Engineer: An exposed tyrosine sits among lysines and arginines on our target, an AlpA family transcriptional regulator from Camelimonas. The binder is an 84-residue helical miniprotein.

Target: MNHYEKIPQTKSERDVSAPACGAYAVRLPEAMRRTGLGRSTLYRAIAAGSLRSIKVGKCRLFRITDIEAFLEGSANG

Starting binder: SEVDPAIILARILDILREIIERFEVSADVLRTILATVRNIVKRLVKQLEEEGDEEEKEDVQDLYDDFEAFVRRHIRRAKRAENQ

Folding the sequences together gives this model.
């Protein structure tokens, strides 16, 4: 049986059935796509303290909830 | 212990942007600022390249490219003001 679902192919993919609210983190290119902002703009936000990031080894990551908080905080009338 | 060079650079460049925006900085001073930042960035890029940190190297280069464009716009504005 070919598992049409990509997630359960090795069984580990099906094991993530629980919603991952706030658990997901993305790299900078995806953060750029989600915010519509350039690399320099995001780095300026990190430096200013309005966007939180994490560095694990040489990988910079952004939690989805931190990106969302940044966008909500940037909503100025 | 893990303050990123790219974050530090971004902070420094943001402070320089604020200074350049707030003060009437001459074209010669703007060129000096750009040359100084370029030399710092060149050394950072070399270090990151030697460490194999290609992601942060690209980030540092992009931060510099954006700052260079900002400074060059201000150089043109300063030269127009001097000629009036």
């Amino acid at each position: 049986m070919n598992h049409y679902e990509k997630i359960p192919q090795t069984k580990s993919e099906r094991d993530v059935s629980a919603p991952a609210c706030g658990a997901y983190a993305v790299r900078l290119p995806e953060a750029m796509r989600r915010t519509g902002l350039g690399r320099s703009t995001l780095y300026r936000a990190i430096a200013a303290g309005s966007l939180r990031s994490i560095k694990v080894g040489k990988c910079r990551l952004f939690r989805i909830t931190d990106i969302e908080a940044f966008l909500e905080g940037s909503a100025n009338g | 212990s893990e303050v990123d060079p790219a974050i530090i650079l971004a902070r420094i460049l943001d402070i320089l942007r604020e200074i350049i925006e707030r003060f009437e900085v001459s074209a010669d001073v703007l060129r000096t600022i750009l040359a100084t930042v370029r030399n710092i960035v060149k050394r950072l890029v070399k270090q990151l390249e030697e460490e194999g940190d290609e992601e942060e190297k690209e980030d540092v280069q992009d931060l510099y490219d954006d700052f260079e464009a900002f400074v060059r716009r201000h150089i043109r504005r300063a030269k127009r003001a001097e000629n009036q």

Analyst: That is target Tyr43, on a helix that meets the binder's first and third helices. Every structure and binding effect here comes from computation, not measurement. Each variant is compared with the parent, the best design so far.

Engineer: Take binder Asp4 to Ser, Ala10 to Gly and Glu56 to Asp. Asp4 pairs with target Lys55 and Arg60, Ala10 rests on Tyr43, and Glu56 pairs with Lys55. Does binding go down?

Analyst: Yes, predicted binding falls, and no reliable pose emerges. Glycine may loosen the first helix and aspartate may lack reach, but their effects aren't separated.

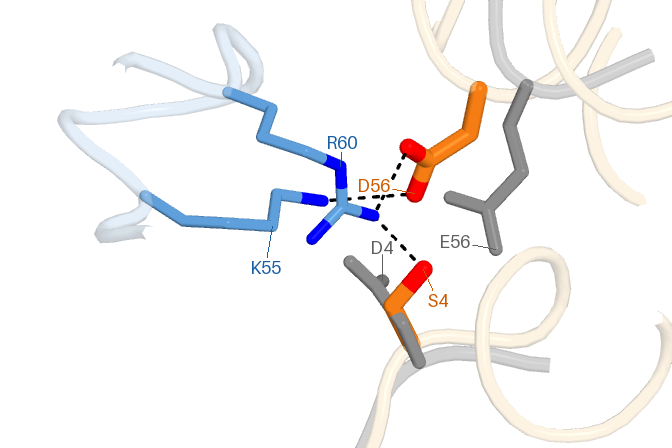
Asp4 to Ser and Glu56 to Asp near target Lys55 and Arg60, with old side chains gray, new ones orange and target residues blue. Dashes in these pictures mark polar contacts in a single prediction; some don't hold up in repeat predictions, and the text doesn't count them.

Engineer: Asp62, in the third helix, forms a salt bridge with target Arg39. What happens with Asp62 to Ser?

Analyst: Predicted binding stays put, so the parent stands. Serine still touches Arg39 and hydrogen-bonds to it, apparently an adequate substitute.

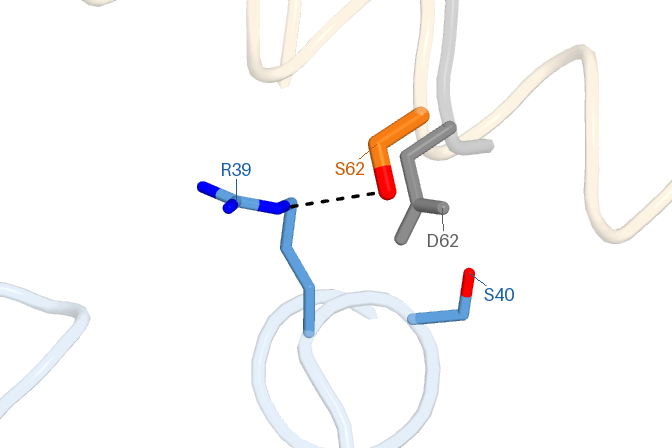
Asp62 to Ser beside target Arg39 and Ser40.

Engineer: Is Asp4 to Ser alone likely to be harmful, given that loop residue's two salt bridges?

Analyst: No, it is predicted to help, and it becomes the parent. Ser4 hydrogen-bonds to target Arg60, which also gains a salt bridge from binder Glu56 and a backbone hydrogen bond from Glu55. Removing one acid may free Arg60 for another.

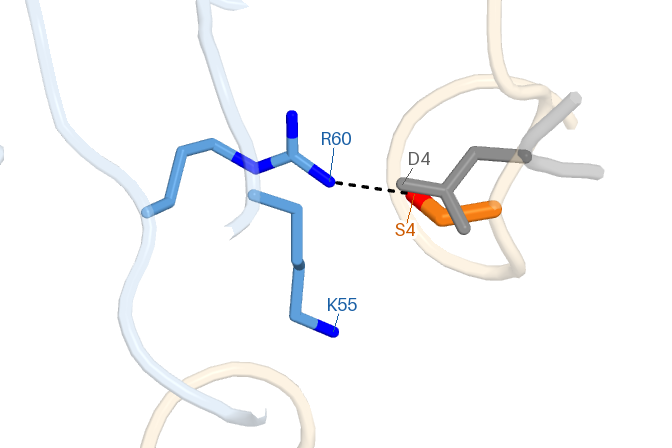
Asp4 to Ser beside target Lys55 and Arg60.

Engineer: Binder Leu44, in the second helix, has no lasting target contact. What does Leu44 to Phe do to affinity?

Analyst: Predicted affinity rises, and Phe44 is kept. It stays off the target too, and binder Arg11 stops packing on target Ala47. Contacts don't explain the gain.

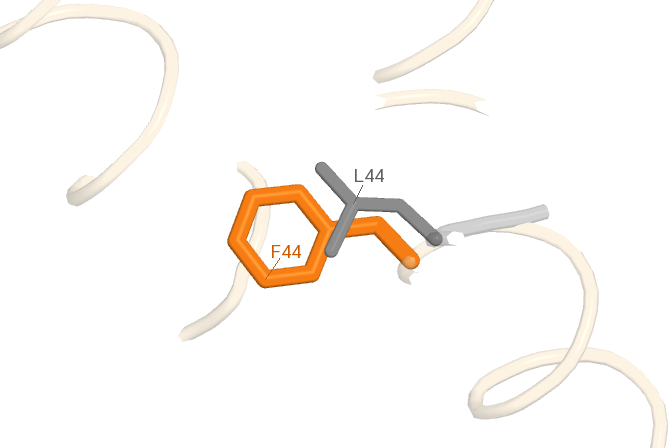
Leu44 to Phe, with no target residue close enough to show.

Engineer: Classify Gly52 to Ala with Glu56 to Thr. The loop glycine has a backbone hydrogen bond with target Lys58, and Glu56 pairs with Lys55 and Arg60.

Analyst: Strongly affinity-reducing in the prediction, with no dependable pose. Threonine cannot form those salt bridges, and alanine may strain the turn. Either could be responsible.

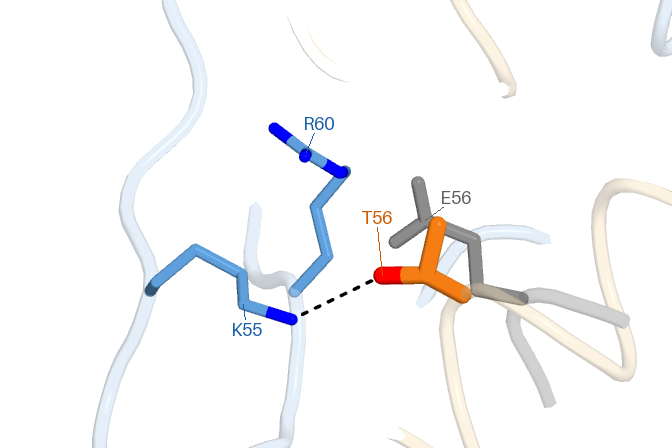
Glu56 to Thr near target Lys55 and Arg60.

Engineer: Imagine only Ala10 to Lys and Gly52 to Asp, at the contacts with target Tyr43 and Lys58. How would affinity compare?

Analyst: Far lower predicted affinity, again without a credible pose. Lysine may crowd the tyrosine and bring positive charge to a positive surface, or the loop may need glycine's flexibility.

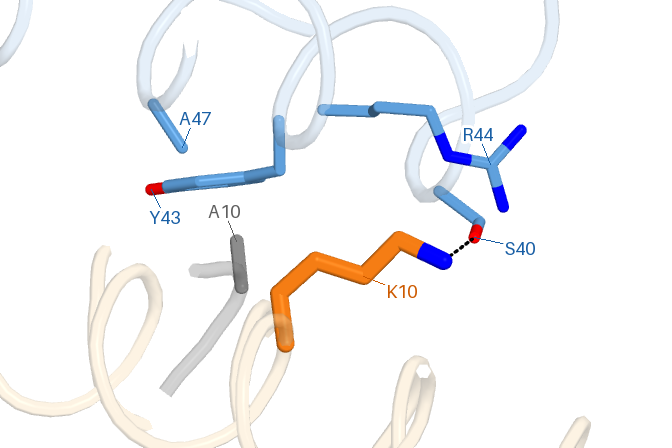
Ala10 to Lys near target Ser40, Tyr43, Arg44 and Ala47.

Engineer: Glu51, ending the second helix, makes a backbone hydrogen bond with target Lys58. Asp59 pairs with target Arg39 and hydrogen-bonds to Tyr43. Does binding drop after Glu51 to Pro and Asp59 to Gln?

Analyst: Yes, predicted binding drops sharply and the pose becomes uncertain. Proline could distort the helix end, while glutamine removes a central charge.

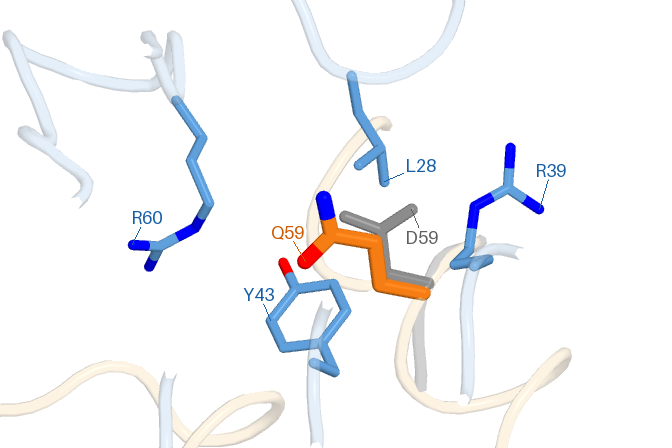
Asp59 to Gln, overlaid on the parent's pose, near target Leu28, Arg39, Tyr43 and Arg60.

Engineer: What happens with Asp59 to Ser and Asp66 to Ala? Asp59 holds target Arg39 and Tyr43, and Asp66 hydrogen-bonds to Ser40.

Analyst: Binding likely goes down in the model. Ser59 keeps the packing but neither polar bond, and Ala66 only grazes Ser40. Binder Glu56 and Glu58 pick up Tyr43 and Arg39 respectively, while Glu55 loses target Arg27. That rearrangement seemingly cannot compensate, so the parent stays.

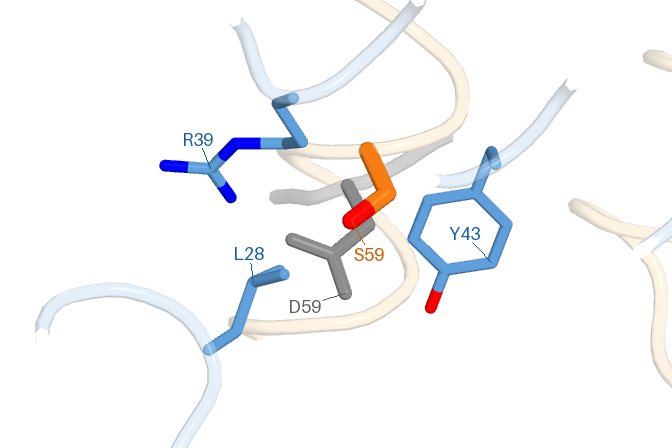
Asp59 to Ser near target Leu28, Arg39 and Tyr43.

Engineer: Are Leu63 to Met and His74 to Asn likely to be harmful? Both are in the third helix, where Leu63 lies against target Ser40 and Tyr43 and His74 has no regular partner.

Analyst: No, the pair is predicted to be beneficial and is carried forward. Met63 covers the same residues, Asn74 stays clear, and Asp66 loses its packing on Ser40. Flexible methionine may fit better, though the credit can't be assigned.

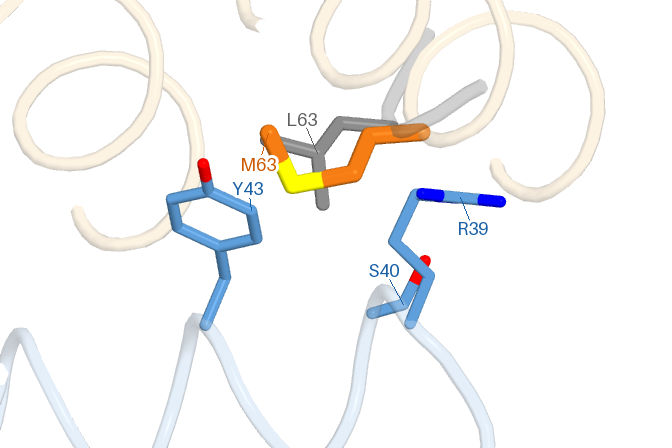
Leu63 to Met beside target Arg39, Ser40 and Tyr43.

Engineer: Binder Glu55 pairs with target Arg27 and bonds to Arg60's backbone, and Glu51 has its Lys58 bond. What happens to affinity with Glu51 to Gln and Glu55 to Thr?

Analyst: Predicted affinity falls steeply. Both new residues merely brush Lys58, and those bonds vanish. Losing two acids probably loosens the hold on this basic patch.

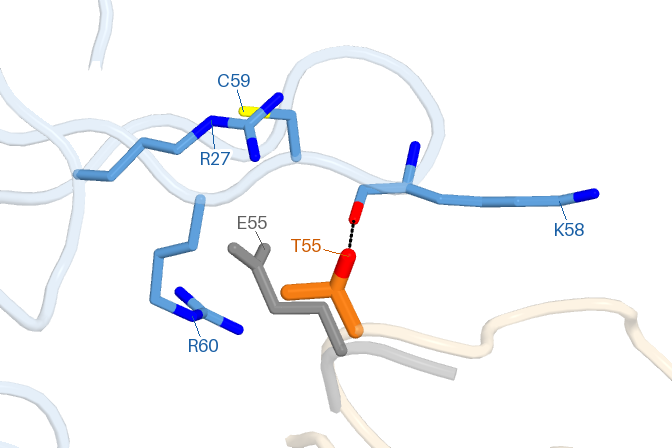
Glu55 to Thr near target Arg27, Lys58, Cys59 and Arg60.

Engineer: Classify Gln61 to Arg, at a third-helix position with no stable target contact.

Analyst: Predicted neutral, and not kept. Arginine finds no partner either, presumably why its charge is tolerated.

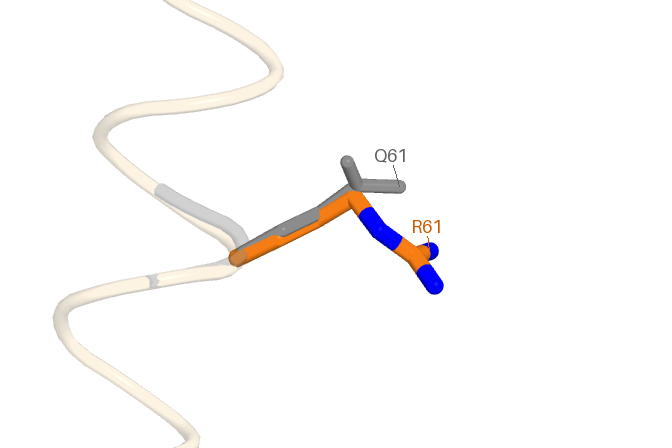
Gln61 to Arg, with no target residue near enough to draw.

Engineer: Imagine only Glu2 to Asn. In the parent's opening loop, Glu2 leans on target Lys55. How would affinity compare?

Analyst: Comparable predicted affinity, so Glu2 stays. Asparagine loses that contact, suggesting it contributes little.

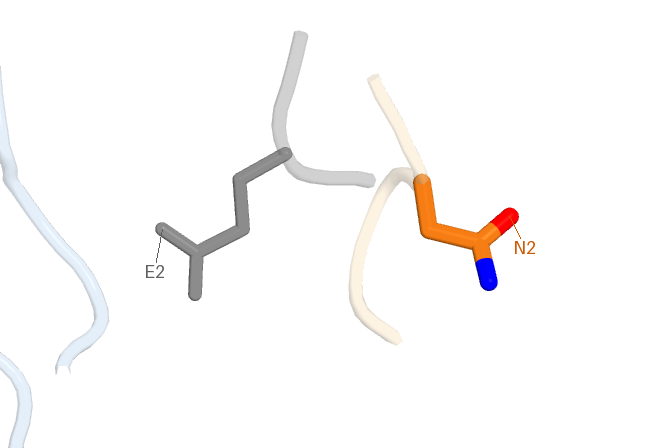
Glu2 to Asn, with the parent overlaid on the new pose and no target residue close enough to show.

Engineer: Does binding go down after Val3 to Met, Asp14 to Ala and Thr32 to Arg? Only Asp14, in the first helix, touches the target, packing on Arg44.

Analyst: No, predicted binding goes up, and all three enter the parent. Ala14 still packs on Arg44, and the others remain off the interface. Alanine may steady the helix, but contacts don't single out a cause.

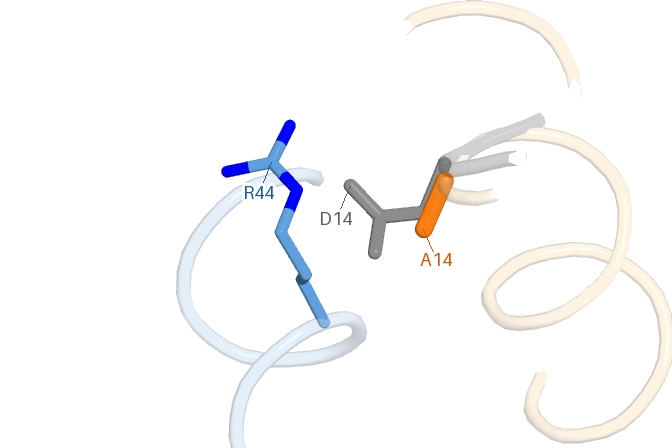
Asp14 to Ala beside target Arg44.

Engineer: What happens with Glu18 to Thr and Ala69 to Arg, in the first and third helices? Neither holds the target.

Analyst: Predicted binding stays level, probably because neither replacement engages it. The parent is unchanged.

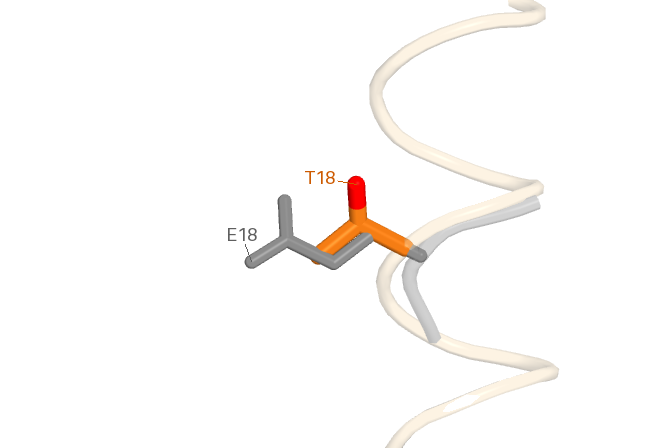
Glu18 to Thr, with no target residue within drawing range.

Engineer: Is Glu49 to Arg likely to be harmful? It reverses a second-helix charge that has no steady target partner.

Analyst: No, it is predicted to be neutral and isn't adopted. Arg49 is also unpaired, so charge seems to matter little there.

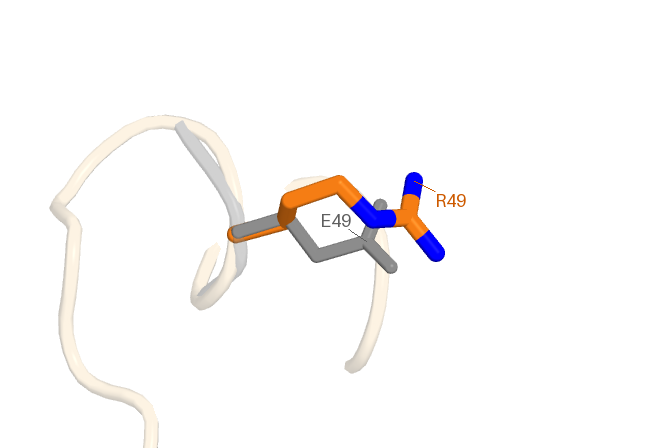
Glu49 to Arg, with no target residue close enough to draw.

Engineer: Thr36, also in the second helix, lies off the interface. What does Thr36 to Asn do to affinity?

Analyst: Predicted affinity holds steady, and Thr36 remains. Asparagine makes no lasting target contact either.

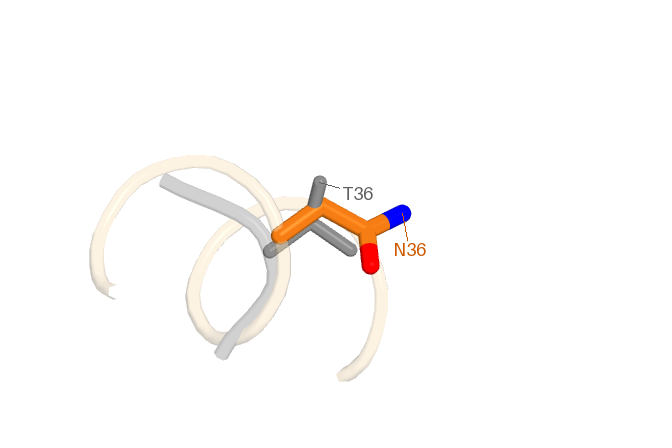
Thr36 to Asn, with no target residue near enough to show.

Engineer: Which design is best overall?

Analyst: The one carrying Val3 to Met, Asp4 to Ser, Asp14 to Ala, Thr32 to Arg, Leu44 to Phe, Leu63 to Met and His74 to Asn. Its modelled interface is confident, and its predicted binding is far better than the starting binder's.

Final binder: SEMSPAIILARILAILREIIERFEVSADVLRRILATVRNIVKRFVKQLEEEGDEEEKEDVQDMYDDFEAFVRRNIRRAKRAENQ

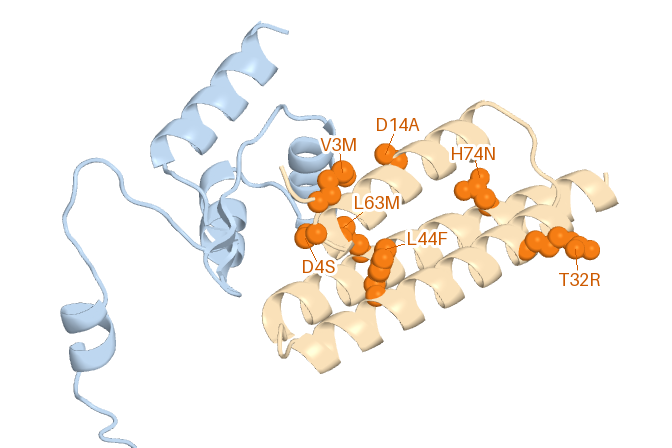
The final complex, with the target pale blue, the binder pale orange and side chains changed from the start as orange spheres.

Engineer: So what does this target want from a binder?

Analyst: The predictions favor nonpolar packing around target Tyr43, from binder Ala6, Ile7, Ala10 and Met63, with Ile7 also reaching Ile46 and Ala47. Around that, they favor well-placed acids: Asp59 for target Arg39 and Tyr43, Glu55 for Arg27, Glu56 for Lys55 and Arg60, and Asp53 for Lys55. Binder Glu51 and Gly52 sit by target Lys58, and Asp66 bonds to Ser40.

Not every acid is needed. Serine is preferred at binder position 4 and suffices at 62, and alanine is accommodated at 14. The predictions argue against shortening or neutralizing the acids at 55, 56 and 59, putting glycine or lysine at 10, or disturbing the turn at 51 and 52, though each of those warnings rests on combined replacements.